# Shaping a nanobody against a CENP-V/GFA protein

Our starting design is a nanobody that sits against the helices, strands and nearby loops of a bacterial CENP-V/GFA domain-containing protein. Every structure and binding verdict here comes from prediction, not experiment.

Target: MIDKDNNQGQCSCGEIQYELTESPMFVHCCHCTWCQKETGSAFAINALIEAANIQLVKGYPEIIQTPTNSGAGQDIIRCPSCKTALWSNYGAAKKAVCFVRVGTLNNPSCCPPDIHIFTSTKQSWVPLDNSVPVMTEYYQRSKFWPDESIARYKHAINAELERNNE

Starting nanobody: QVQLVESGGGLVQAEGSLRLSCLVSGDSLDDYVLGWYRQAPGKQREFVARINFSDRTSYADSVRGRFTISKDNSKKTLYLQMGSLQPEDTAVYYCRLYGLGDYWGQGTQVTVSS

Predicted structure:
């Protein structure tokens, strides 16, 4: 059961409002250079959730195809007026799983990171402690995710493959 | 960092067989849907075979019954056994690990002579 007081988010101008209908599967703090450039910050905090569990409550966001270091690209969902990035779709999971920008939640403190990734490019002045795993690059999800989150992820990916007649 | 290295390609006569291997380093196969794709000259990359999370396999119609996808988790290796090869199977073959991340190998050439 999700906490309804902590599941709502919006862009800076309020024209786009959304709701998460489940808690996130896992929360990343990503220190890679792409995330630093895209956000203009030292890192990006993304809550991973099934696309089906993001409900648009108000407005019509735009989809901006954005280059990535891998060349595969990423779709960033933004407010058309204030350009706040709300969530993104990455790679082959783009219609199955979304990366919600935690900072756009009305109460972002409800989604602290479960893991730090790509710390090989972490800004040296950002201290970390051992309260959650710290990975120099990426990681094996089955080793760190709760069993329930793994099951949700696999279900979402399989459903996407079935929609694509695979 | 996740890296995929294909091997086992080469030149083979029609009706021959090849076994492709894809060695994965930097991660486990368990977190991904595993696949083989191919690209013939002047054509778009196309799906060949896949193992999903339920270990269910899928094949393109053009290769069903002739190709077999398999994996060995202990060796971190994905395989494609190709039998009854025909000249139209000539292509660069790519392995793919697909899920939240989407990783491709650099490809291995398979050439089937008539």
């Amino acid at each position: 059961m999700i906490d309804k007081d902590n599941n709502q988010g919006q862009c800076s101008c309020g024209e786009i409002q959304y709701e998460l209908t489940e808690s996130p599967m896992f929360v990343h703090c990503c220190h890679c250079t792409w995330c630093q450039k895209e956000t203009g910050s030292a890192f990006a905090i993304n809550a991973l959730i099934e696309a089906a569990n993001i409900q648009l409550v108000k407005g019509y966001p735009e989809i901006i195809q954005t280059p990535t270091n891998s060349g595969a690209g990423q779709d960033i969902i933004r407010c058309p007026s204030c350009k706040t990035a709300l969530w993104s779709n990455y790679g082959a999971a783009k219609k199955a799983v979304c990366f919600v920008r935690v900072g756009t939640l009305n109460n972002p403190s409800c989604c602290p990171p479960d893991i730090h990734i790509f710390t090989s490019t972490k800004q040296s002045w950002v201290p970390l402690d051992n309260s959650v795993p710290v990975m120099t690059e990426y990681y094996q999800r089955s080793k760190f995710w709760p069993d329930e989150s793994i099951a949700r992820y696999k279900h979402a990916i399989n459903a996407e493959l079935e929609r694509n007649n695979e | 960092q996740v890296q995929l290295v294909e091997s086992g390609g080469g030149l083979v006569q029609a009706e021959g067989s090849l076994r492709l291997s894809c060695l994965v380093s930097g991660d486990s196969l368990d977190d991904y849907v595993l696949g083989w794709y191919r690209q013939a000259p002047g054509k778009q990359r196309e799906f060949v075979a896949r193992i999903n999370f339920s270990d269910r396999t899928s094949y393109a119609d053009s290769v069903r019954g002739r190709f077999t996808i398999s994996k060995d988790n202990s060796k971190k290796t994905l395989y494609l056994q190709m039998g009854s090869l025909q000249p139209e199977d000539t292509a660069v073959y790519y392995c793919r690990l697909y899920g939240l991340g989407d990783y491709w190998g650099q490809g291995t050439q398979v050439t089937v002579s008539s």

Numbering runs sequentially along each chain, not by an antibody scheme, and all mutations are in the binder.

In the binder's CDR3, L100 nestles among target L48, V97, F99, R141, W145 and Y153, while Y98 meets target A92 and L161. In CDR2, F53 lies against a target helix and R50 forms a salt bridge with target E166. In CDR1, S28 and D31 hydrogen-bond to the target's Q140–S142 stretch. We compare each variant with the best design so far, the reference.

## 1. D27→M

D27 in CDR1 only grazes target Y139 and Q140. Can you tell whether D27→M damages the interface?

No, predicted binding holds, and the reference stays. Methionine finds no lasting partner, suggesting that this side chain contributes little.

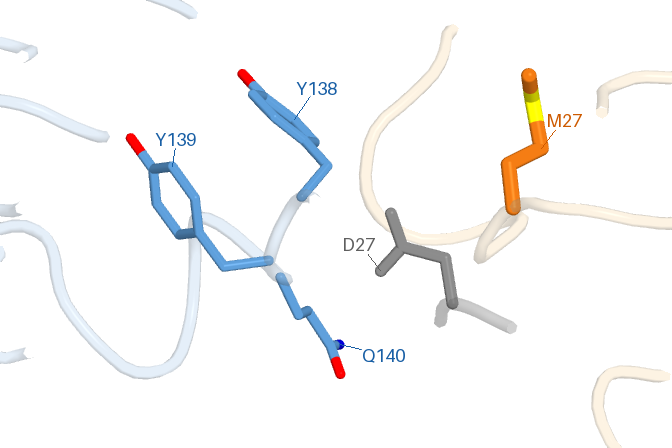
D27→M near target Y138, Y139 and Q140, with the old side chain gray, the new one orange and target residues blue. These views use one predicted model apiece and draw its polar contacts as dashes; the description keeps to bonds found in a majority of the models.

## 2. R96→K

R96 in CDR3 brushes target A92. Does R96→K weaken the interaction?

Yes, the modelled interaction weakens. Lysine still brushes A92, so the local contact explains little. Elsewhere, binder R50 loses its salt bridge and L100 loses target R141, although binder R56 pairs with target E162.

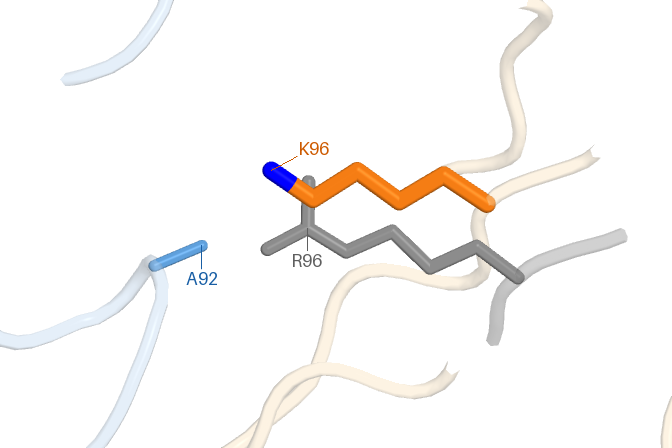
R96→K beside target A92.

## 3. L100→R

Binder L100 occupies the largely hydrophobic pocket around target F99, W145 and Y153. Any binding benefit from L100→R?

None: it is a large predicted liability, and no reliable pose emerges. Burying a positive charge there, beside target R141, is probably costly.

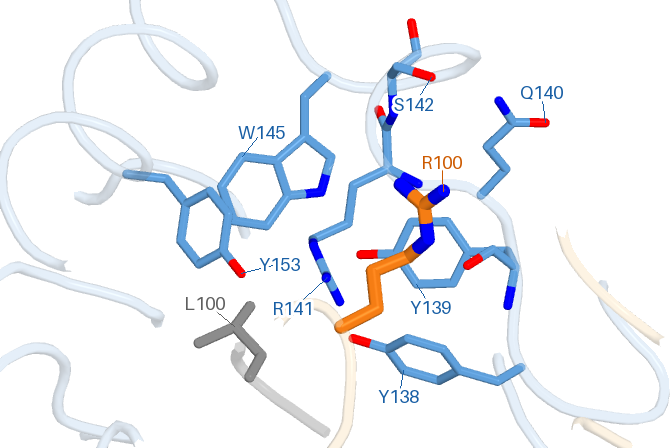
L100→R laid onto the reference pose, near target R141, W145 and Y153.

## 4. F53→R + S58→E + L100→Y

Binder F53 rests on target Y153, K154 and I157, binder S58 skims target E166, and L100 fills the pocket. Would you say F53→R + S58→E + L100→Y damages the interface?

Yes, predicted binding suffers badly, and the binder's placement is uncertain. Two hydrophobic contacts become more polar, a plausible cause, but this variant cannot apportion blame.

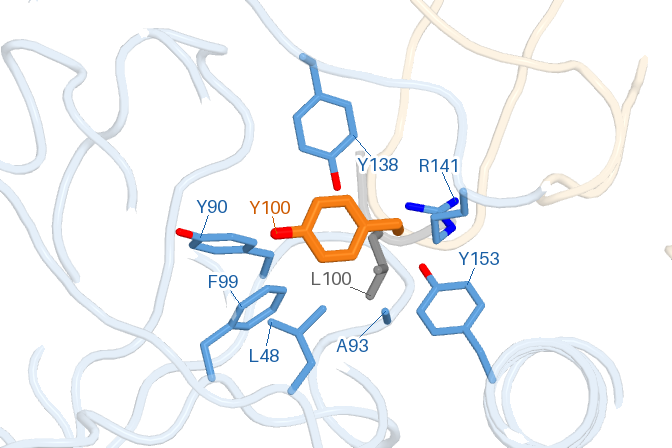
L100→Y among target L48, F99, R141 and Y153.

## 5. R96→Y

Return to binder R96, at the fringe of target A92. Does R96→Y weaken the interaction?

No, the computed interaction is essentially unaffected, and the reference stands. Tyrosine also just grazes A92. Binder D27 engages target Q140 and binder R56 pairs with target E162, while L100 loses target L48; these changes may offset one another.

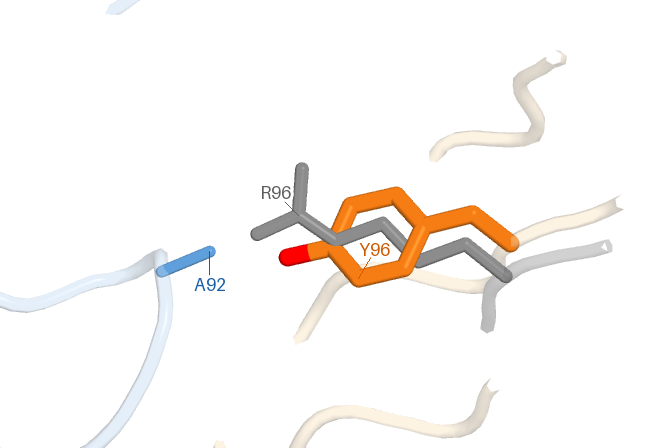
R96→Y beside target A92.

## 6. S58→D + G99→L + L100→F

Binder S58 skims target E166. Binder G99, next to the pocket-filling L100, lightly touches target A92, A93, Y153 and I157. Is anything gained from S58→D + G99→L + L100→F?

Nothing: predicted binding is far worse, with no trustworthy pose. Enlarging two adjacent CDR3 residues may overcrowd the site, though no mutation is isolated here.

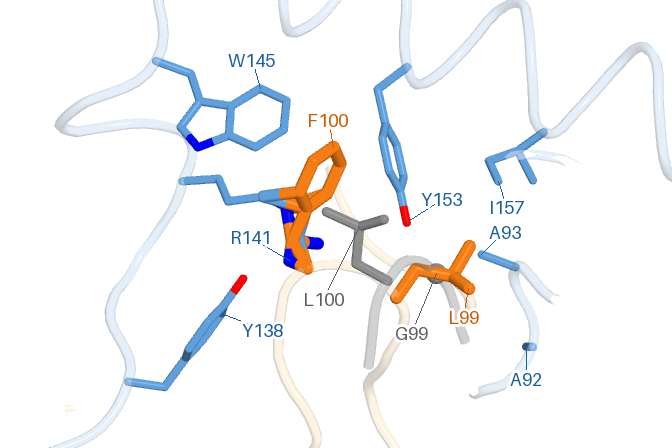
G99→L + L100→F near target A92, A93, W145, Y153 and I157.

## 7. S28→R + G99→I

Binder S28 hydrogen-bonds to target Q140, and binder G99 lies close to target A92 and I157. Can you tell whether S28→R + G99→I harms the interface?

Yes, binding is expected to suffer, and the pose is too uncertain to read. Bulk at position 99 or loss of the serine's hydrogen bond could be responsible.

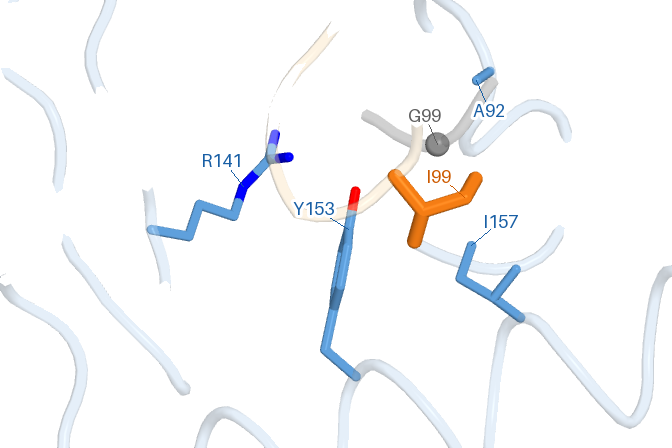
G99→I near target A92, R141, Y153 and I157.

## 8. F53→R

Binder F53 lays its ring against target Y153, K154 and I157. Does F53→R alone weaken the interaction?

Yes, the predicted interaction weakens greatly, leaving no dependable pose. Arginine probably covers this nonpolar helix face poorly and may repel target K154.

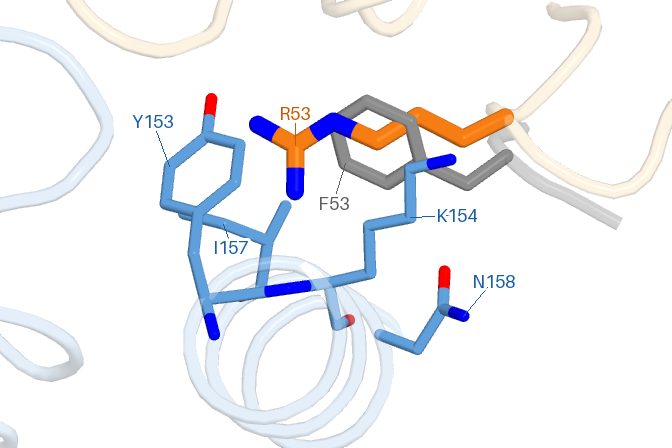
F53→R laid onto the reference pose, near target Y153, K154, I157 and N158.

## 9. D30→E + R96→E + L100→I

Binder D30 in CDR1 has no stable partner, R96 grazes target A92, and L100 holds the pocket. Any benefit from D30→E + R96→E + L100→I?

Yes, a predicted benefit, and all three mutations enter the reference. Binder I100 keeps target V97, F99, R141, W145 and Y153. Binder E30 brushes target S142 and K154, E96 makes no lasting contact, and binder Y98 gains a hydrogen bond to target E160. Isoleucine apparently preserves the hydrophobic fit, but we cannot credit any single mutation.

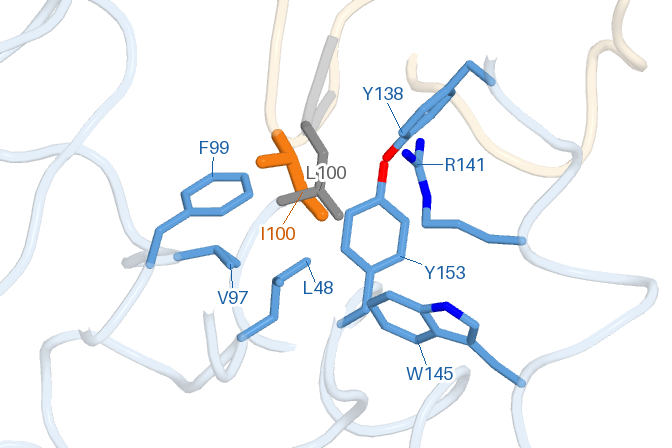
L100→I among target V97, F99, R141, W145 and Y153.

## 10. F53→N + I100→V + Y103→I

Binder F53 covers the target helix from Y153 to N158, I100 sits in the pocket, and Y103 in CDR3 has no regular target partner. Would you expect F53→N + I100→V + Y103→I to damage the interface?

Yes, modelled binding suffers severely, and no convincing pose appears. Shrinking two hydrophobic anchors together probably sacrifices too much packing.

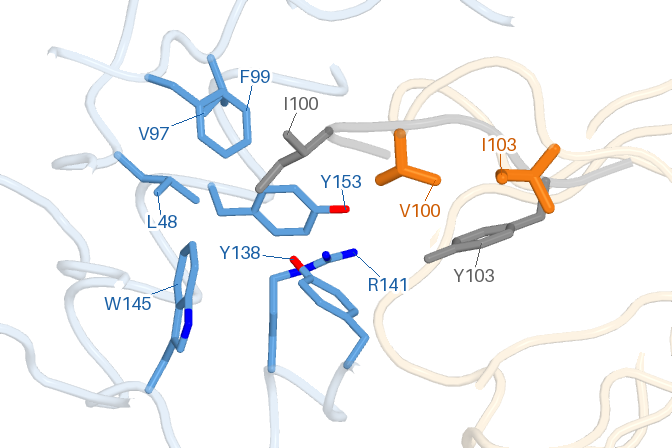
I100→V + Y103→I laid onto the reference pose, with target V97, F99, W145 and Y153.

## 11. S28→F + G101→I

Binder S28 hydrogen-bonds to target Q140, while G101 in CDR3 hardly reaches target Y90. Does S28→F + G101→I weaken the interaction?

No, the predicted interaction tightens, and this becomes the reference. F28 lies against target Q140 and K143, and I101 against target Y138. Binder G26, S54 and G99 gain hydrogen bonds, though D31 loses some contacts. Added nonpolar packing at either position, or both, may explain the gain.

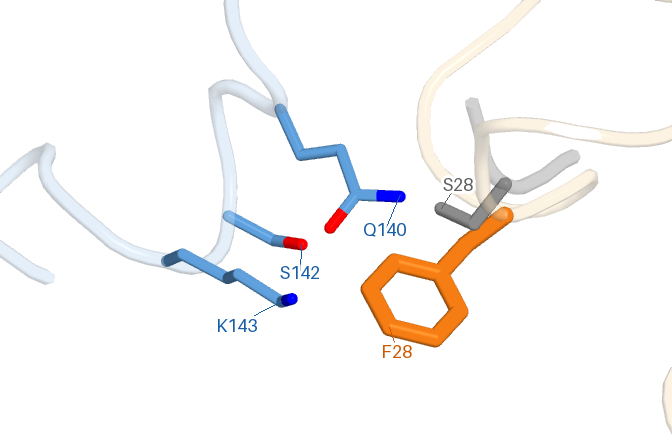
S28→F near target Q140, S142 and K143.

## 12. I100→V

Binder I100 now touches target L48, F99, W145 and Y153. Any binding benefit from I100→V?

None: it is a major predicted liability. Valine contacts target Y90, V97, F99 and Y153, but loses L48, W145 and a backbone hydrogen bond to K94. One carbon smaller, it probably underfills the pocket.

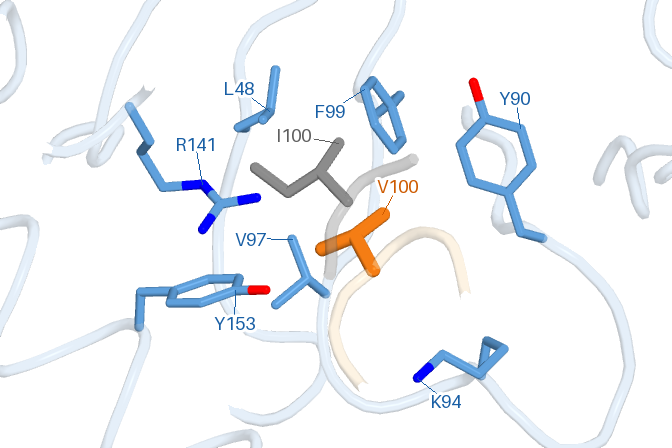
I100→V among target L48, Y90, K94, V97, F99 and Y153.

## 13. S54→D

S54 in CDR2 hydrogen-bonds to target N158. Can you tell whether S54→D damages the interface?

No, predicted binding benefits greatly, giving us a new reference. Yet aspartate has no stable target contact. Binder F28 trades target K143 for Y139, and binder D31 gains contacts with target Q140 and R141, while binder G26 and D27 release Q140. The effect may be indirect; these contacts do not explain its size.

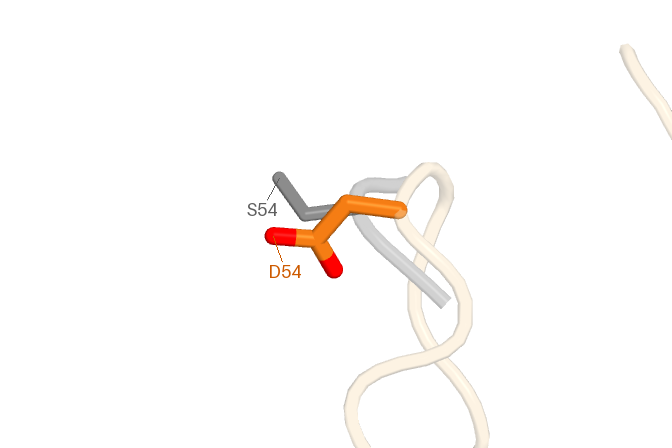
S54→D, with the old binder laid onto the new pose and no target residue near enough to draw.

## 14. D31→Y + I101→L

Binder D31 hydrogen-bonds to target R141, S142 and Y153, and binder I101 rests on target A72 and Y90. Does D31→Y + I101→L weaken the interaction?

Yes, the computed interaction weakens, so we keep the reference. Leucine retains the same partners. Tyrosine keeps the packing but loses hydrogen bonds to target R141 and the S142 side chain. That points toward position 31, without isolating it.

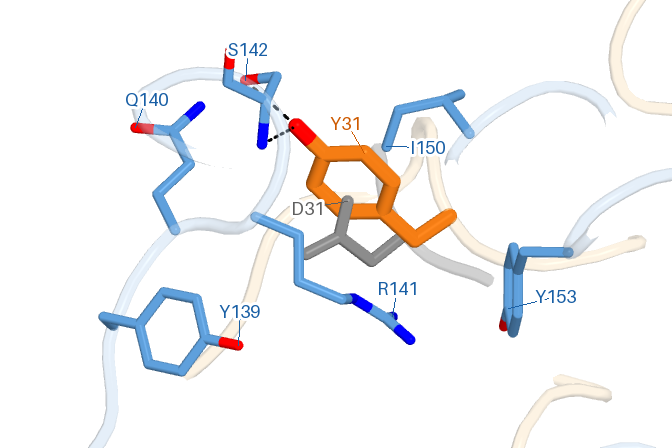
D31→Y near target Q140, R141, S142 and Y153.

## 15. G99→Y

Binder G99 hydrogen-bonds through its backbone to target K94. Is there any benefit from G99→Y?

None: predicted binding is far worse. Tyrosine presses against target A93 and I157, the K94 bond disappears, and the pose shifts. Binder V2 and Y32 reach target Y138, while binder D31 and Y98 lose contacts. The reference pose probably has no room for a ring here.

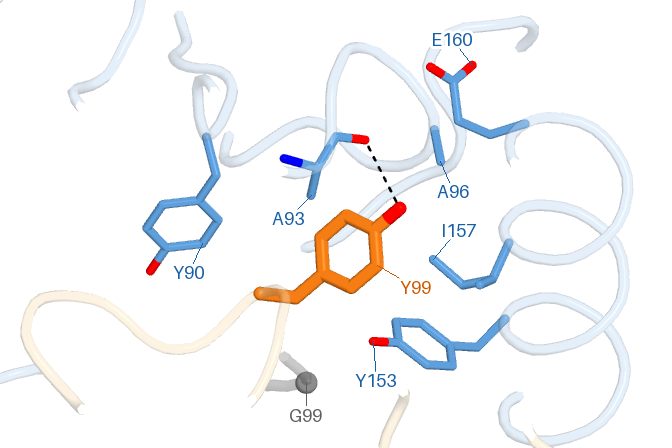
G99→Y near target A93, Y153 and I157, with the old binder laid onto the new pose.

## What does this target want?

The best design carries S28→F + D30→E + S54→D + R96→E + L100→I + G101→I and is predicted to bind far better than the start.

Final nanobody: QVQLVESGGGLVQAEGSLRLSCLVSGDFLEDYVLGWYRQAPGKQREFVARINFDDRTSYADSVRGRFTISKDNSKKTLYLQMGSLQPEDTAVYYCELYGIIDYWGQGTQVTVSS

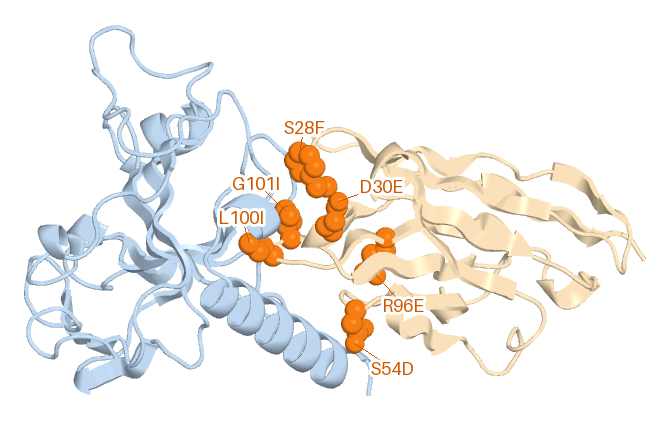
The final complex, with the target pale blue, the binder pale orange and mutated side chains as orange spheres.

The predictions favor two hydrophobic anchors on the binder: isoleucine or leucine at 100, in the pocket around target F99 and Y153, and phenylalanine at 53 against the helix. Around them, binder Y98 packs along target I157, E160 and L161, D31 hydrogen-bonds to target R141 and S142, and the G99 backbone and D102 hold target K94.

They also favor F28 and I101, tested as a pair, for packing on target loops, and aspartate at 54 for reasons that remain unclear. Avoid arginine at either anchor and valine at 100. Keep glycine at 99, and be wary of aromatic rings at 31 or 100, which fare poorly but appear only alongside other mutations.